Variants of a nanobody against ribonuclease P protein subunit p14

The starting design was a 118-residue nanobody that lay across helices and neighbouring loops of its target, ribonuclease P protein subunit p14 from Endopterygota. Nothing was tested at the bench: the structures and all changes in binding were computed.

The target sequence: MRYLDVSLELPNDSNREISAVFLKKHVMQAVKKLFGAVGAKSQVDILKYNVSDRRFVLRCQSDSYVRLRAALTLASDYEGEPCVYTVHKASANLLSLAADSRTFVH

The starting nanobody: EVQLVESGGGLVQPGRSLTLSCAASGFTFGFNLMGWYRQAPGKQRELVAAIILGELYYADSVKGRFTISRDNAKNSIYLQMNSLRPEDTALYYCAAITKRRYIMYDYWGQGTQVTVSS

The two are predicted to dock like this:
Amino acid sequence: MRYLDVSLELPNDSNREISAVFLKKHVMQAVKKLFGAVGAKSQVDILKYNVSDRRFVLRCQSDSYVRLRAALTLASDYEGEPCVYTVHKASANLLSLAADSRTFVH
Amino acid sequence: EVQLVESGGGLVQPGRSLTLSCAASGFTFGFNLMGWYRQAPGKQRELVAAIILGELYYADSVKGRFTISRDNAKNSIYLQMNSLRPEDTALYYCAAITKRRYIMYDYWGQGTQVTVSS
């Protein structure tokens, strides 16, 4: 398993609240855009979601990590608006990730 | 401006090999993704092989048969395609993708046809 500490910026809609369900949907769509049918088979979970900061932990299988990282790096729009995902840290261990982040709730 | 020019496509028999080349011009910085997509008639375009964020990626259908490489001095990438199968028949595109702030830039070659047939 791999864990990524991620935030989403929406520069033109900074106060928008996004549910974890829609956030996961957007991440999976970004993977599919780059990788096609392979992207549709990825398993991604959202953990420890801080809605006000749009800060969260993504969990994926290790074989999906490169695809997920690329999709987050290259994603440029959310529902027609500019967006940026930032990967702050990545770890094989959730406890190591949580210890290194100020924004996670234990 | 970035331009990508593919070469090396053709008609080959099953089991044979082919090398695709992609020469980049106008290139001054690294791309987040640079590699090869393919599209067969009636099928969706798929990423075949790429260098993504400094790491190698291969689609499962080509692992062990295809190798991507890069020559920085010639600003070129290559796709060595071994043990070719009829299912590899497609139009192959060189692609490069980068993102600057909030804008994704993608660059595509015109494509080179690979046909694997008896």

Residues were numbered sequentially along each chain, without an antibody scheme. From the binder's framework, Y37 hydrogen-bonded to the backbone of target L34, and L47 rested on target F35. In CDR2, I52 and Y57 also met F35, while Y57 reached target R67 and L53 lay against target R69. N32 in CDR1 and I97 in CDR3 shared target L74. Further along CDR3, K99 engaged the stretch around target A75, and Y102 sat by target P11, P82 and V84.

Each mutant was compared with the working design, the best one up to that point. The first, L53P, replaced the CDR2 leucine that leaned on target R69. Following this replacement, predicted binding was reduced. Proline kept no steady contact with the target, perhaps because its ring could not reach as far as leucine.

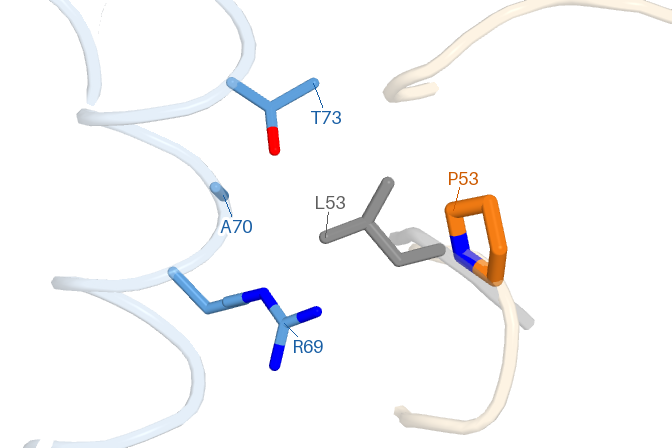
Binder L53P beside target R69, A70 and T73, with the old side chain gray, the new one orange and target residues blue. Dashes in these pictures mark polar contacts in a single prediction; only those that persist from model to model count as bonds in the text.

R101L changed a CDR3 arginine that only grazed target V84. With it in place, modelled binding stayed level. Leucine made no lasting contact, suggesting that this position contributed little. Like any replacement that merely tied, it was not kept.

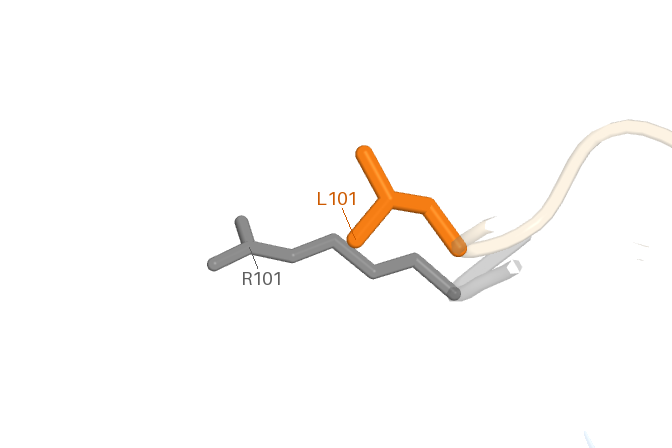
Binder R101L, with no target residue near enough to be drawn.

L53K put a long, positively charged side chain where leucine had met target R69. Its predicted effect on binding was negative. Lysine left R69 and only brushed target T73. Repulsion between like charges may have added to the cost of the lost contact.

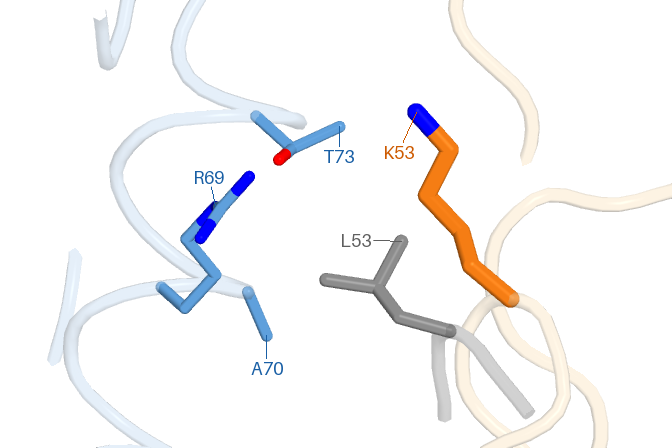
Binder L53K with target R69, A70 and T73.

L53D placed a short, negative side chain at the same spot beside target R69. The target was predicted to find this mutant an essentially unchanged partner. Aspartate also lost the R69 contact and just skimmed target T73, so the contacts did not explain why it fared better than lysine. Attraction to the arginine at a distance might have compensated, though no salt bridge appeared.

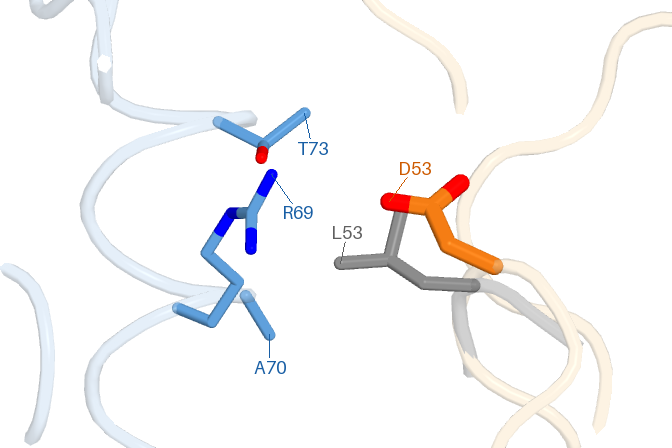
Binder L53D with target R69, A70 and T73.

Y102R replaced the CDR3 ring that rested on target P11, P82 and V84. The prediction was that it likely left complex formation unaffected. Arginine gave up the prolines, kept V84 and formed a salt bridge with target E9, while binder I52 picked up target V66. An ion pair seemed to have been traded about evenly for nonpolar contact.

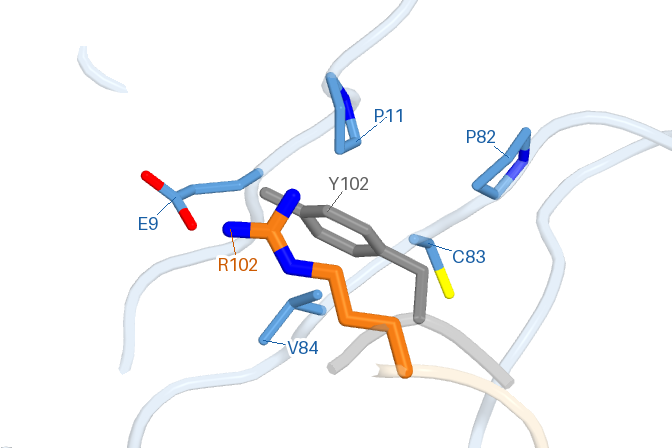
Binder Y102R with target E9, P11, P82, C83 and V84.

K99Q altered the CDR3 lysine that lay along target L74, A75 and S76 and hydrogen-bonded to the backbone of A75 and C83. For this mutant, computed binding was steady. Glutamine retained the L74 contact and the bond to A75. Elsewhere, binder I52 reached target V66, binder Y102 reached target C83, and the backbone of binder M104 bonded to target S76. A neutral hydrogen-bond donor could apparently stand in for lysine, perhaps helped by those adjustments.

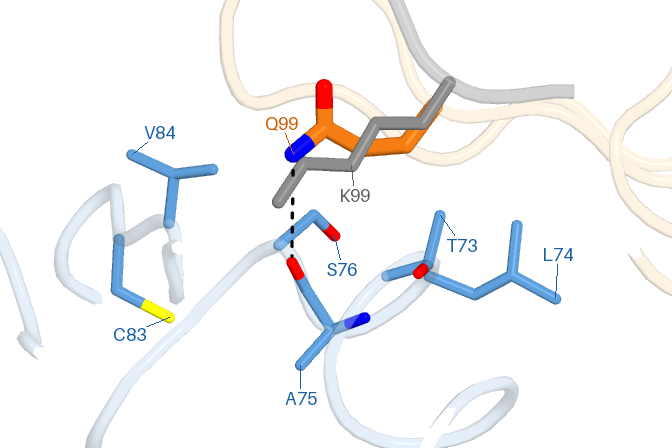
Binder K99Q with target T73 to S76, C83 and V84.

L53V shortened the leucine against target R69 while keeping it hydrophobic. Following the replacement, predicted binding was weakened. Valine settled on target T73 instead, and binder Y57 gained target V66. Those contacts apparently did not make up for leaving R69, whose long hydrocarbon stem offered leucine a surface to lie on.

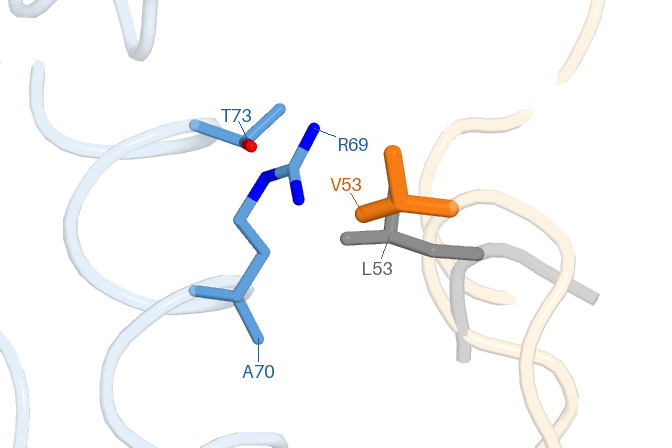
Binder L53V with target R69, A70 and T73.

L53Y exchanged that same leucine on target R69 for a large aromatic ring. With tyrosine in place, modelled binding fell. It too shifted to target T73, so greater size did not preserve the original contact. Leucine's particular shape probably mattered, and the starting sequence remained the working design.

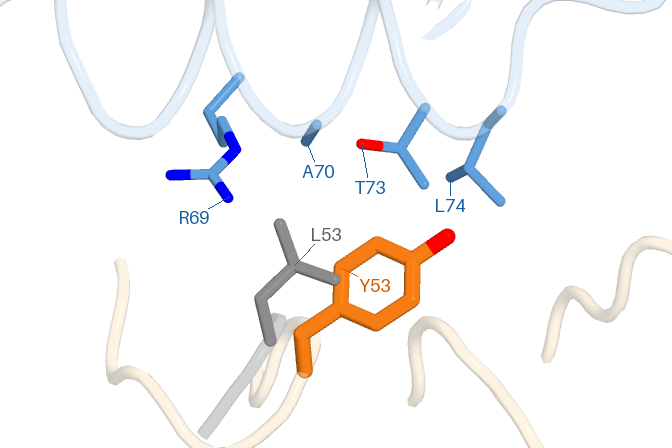
Binder L53Y with target R69, A70, T73 and L74.

K99R kept the positive charge of the lysine that bonded to the backbone of target A75 and C83, but changed its tip. The predicted effect on binding was positive. Arginine hydrogen-bonded to the backbone of target T73 and lay against L74, S76 and V84, while binder I52 gained target V66. Its longer reach and flat guanidinium group probably suited the space between helix end, loop and strand, where backbone carbonyls could accept hydrogen bonds. K99R entered the working design.

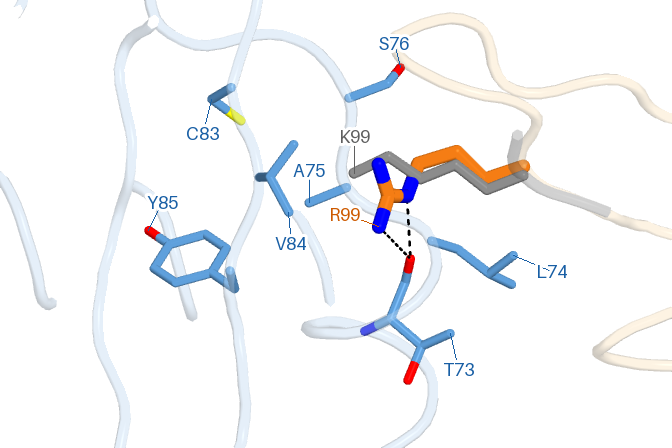
Binder K99R with target T73 to S76 and C83 to Y85.

R99L swapped that arginine, with its bond to target T73 and its reach to V84, for a purely hydrophobic residue. The target was predicted to find this a far looser partner. Leucine held only target L74, and in CDR2, I52 and L53 lost target V66 and R69, respectively. Without a side chain able to bond to the backbone here, the wider interface seemed to loosen.

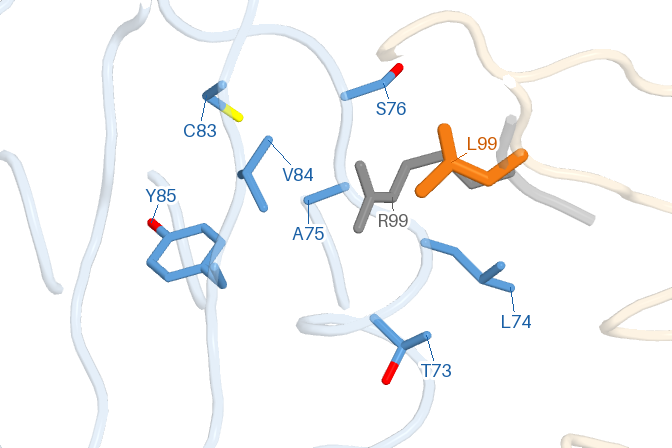
Binder R99L with target T73 to S76 and C83 to Y85.

R99Y offered a ring and a hydroxyl in place of the arginine lying along target L74, S76 and V84. By the prediction, it likely disfavored complex formation, and strongly. The mutant could not be placed reliably on the target, so no new contacts could be read. A rigid ring may have been a poor fit where a flexible chain had lain.

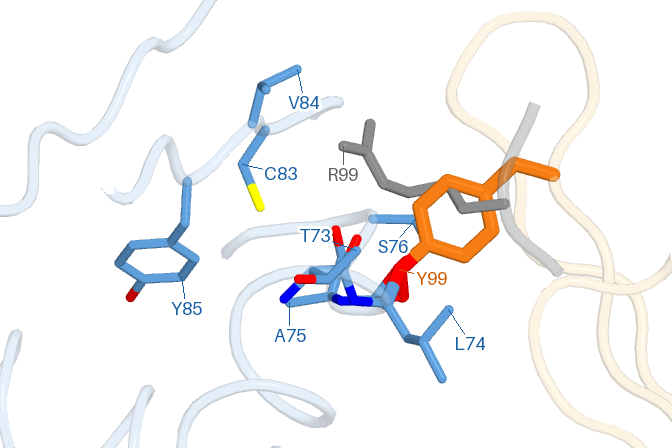
Binder R99Y with target T73 to S76 and C83 to Y85.

Y57E replaced the CDR2 tyrosine that rested on target F35 and R67. For this mutant, predicted binding was higher. Glutamate stayed against R67 and formed a salt bridge with it. Binder L33 now met F35, binder E55 met target V66, and binder R99 bonded to the backbone of target A75, although binder I52 and L53 lost touch with target A70 and T73. Either the charge pair or the resettling around a smaller polar residue could have helped. Y57E joined K99R in the working design.

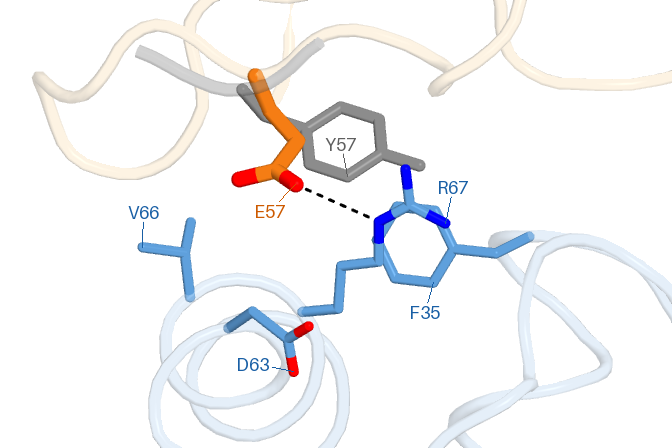
Binder Y57E with target F35, D63, V66 and R67.

I103L moved the branch point of a CDR3 isoleucine that only brushed target S76. Following it, computed binding was reduced. Leucine touched S76 just as lightly, and binder E57 gained target V66, so the contacts did not account for the decline.

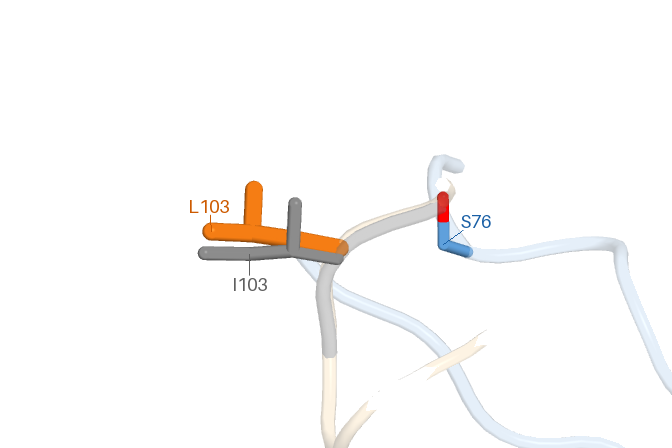
Binder I103L with target S76.

E57Q removed the charge from the glutamate paired with target R67 while preserving its size. With glutamine in place, predicted binding stayed level. It lay against target V66 with no salt bridge, and binder L53 gained target A70. This suggested that the charge pair was dispensable, and that a slimmer polar side chain might explain the advantage over tyrosine. The working design kept E57.

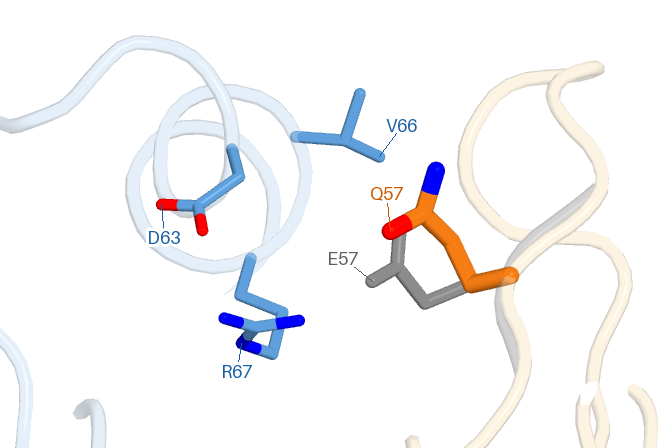
Binder E57Q with target D63, V66 and R67.

I103F enlarged the isoleucine at the edge of target S76. The modelled effect on binding was negative. Phenylalanine made the same faint contact, again leaving no clear explanation. Both replacements here removed a branch next to the backbone, so isoleucine may have helped to shape CDR3.

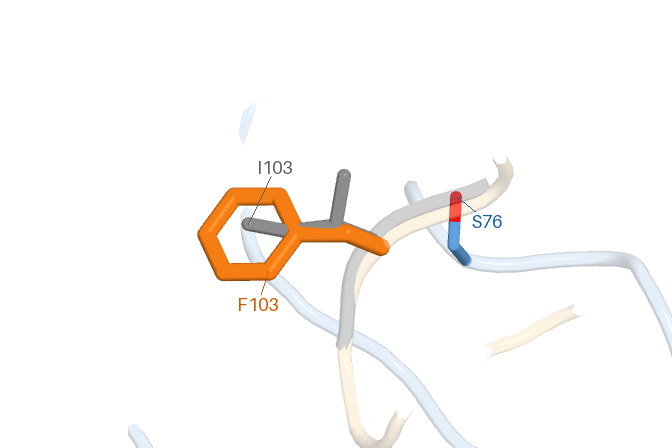
Binder I103F with target S76.

N32V turned the polar CDR1 residue resting on target L74 into a hydrophobic one of similar size. The target was predicted to find this mutant a tighter partner. Valine kept L74 and added target A70 and T73, while binder E57 gained target V66. That largely nonpolar helix face probably suited methyl groups better than an amide, which paid a price for shedding water. N32V was carried forward with Y57E and K99R.

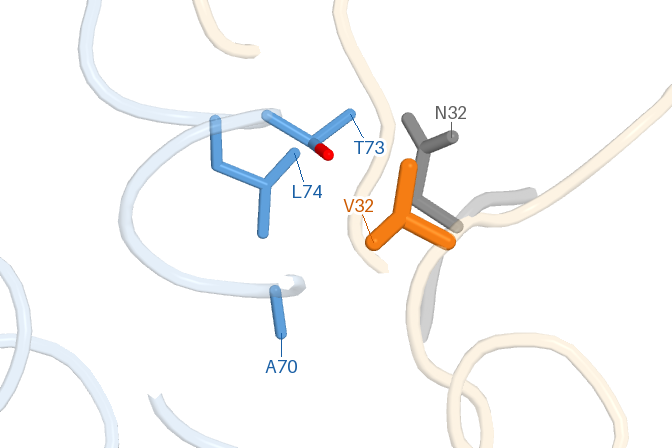
Binder N32V with target A70, T73 and L74.

Y102F took the hydroxyl off the ring lying on target P11, P82 and V84. In the prediction, this likely left complex formation unaffected. Phenylalanine kept those contacts, added target C83 and bonded through its backbone to target S76. The hydroxyl appeared unnecessary, yet the extra contacts brought no clear gain, and Y102 stayed.

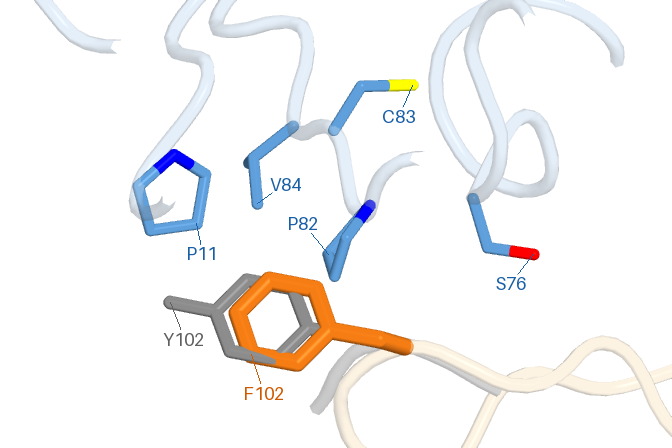
Binder Y102F with target P11, S76, P82, C83 and V84.

R99T put a short polar residue in place of the arginine, which by then bonded to the backbone of target T73, A75 and C83. For this mutant, predicted binding was much lower. Threonine scarcely reached target T73 and L74. Polarity seemed of little use without the length to deliver a donor to the backbone.

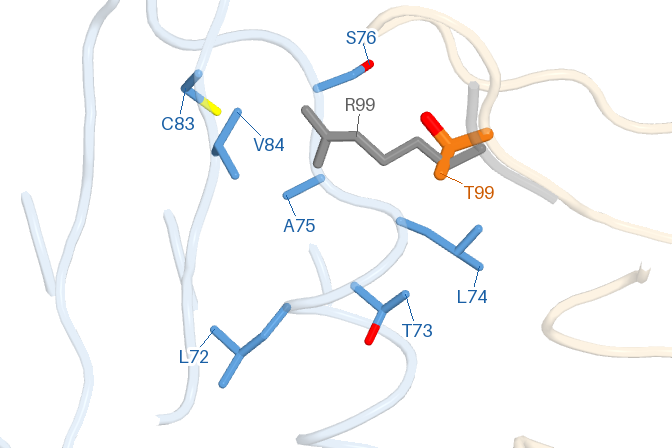
Binder R99T with target L72 to S76, C83 and V84.

R99F substituted a nonpolar ring for the same arginine, which also lay against target L74, S76 and V84. Following it, modelled binding was sharply reduced. As with tyrosine, no trustworthy arrangement of the complex emerged. A stiff side chain with no hydrogen-bond donor was a plausible cause, though there were no reliable contacts to confirm it.

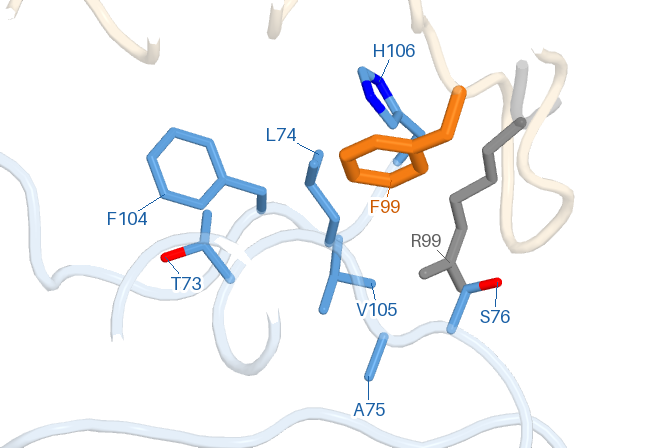
Binder R99F with target T73 to S76 and F104 to H106.

The best design overall was N32V/Y57E/K99R. Its predicted binding was far better than that of the start, and its interface was modelled with confidence.

Its sequence: EVQLVESGGGLVQPGRSLTLSCAASGFTFGFVLMGWYRQAPGKQRELVAAIILGELEYADSVKGRFTISRDNAKNSIYLQMNSLRPEDTALYYCAAITRRRYIMYDYWGQGTQVTVSS

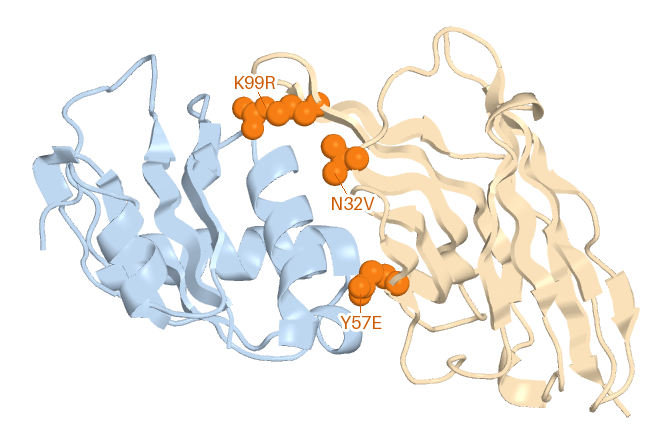
The whole final complex, with the target pale blue, the binder pale orange and the side chains that differ from the start as orange spheres.

Above all, the predictions favored a long, flexible hydrogen-bond donor at binder position 99, preferably arginine, reaching the backbone of target T73, A75 and C83. They favored a small hydrophobic residue at 32 against target A70, T73 and L74, and glutamate or glutamine at 57 near target V66 and R67. At 53, beside target R69, only aspartate matched leucine. Around these positions, binder L33, L47 and I52 covered target F35, binder I97 and M104 met target L74, and binder Y37 bonded to the backbone of target L34, though none of those was varied.

The predictions tolerated leucine at binder position 101 and arginine or phenylalanine at 102. They argued against proline, lysine, valine or tyrosine at 53, against leucine or phenylalanine in place of isoleucine at 103, and most strongly against a short, hydrophobic or aromatic side chain at 99.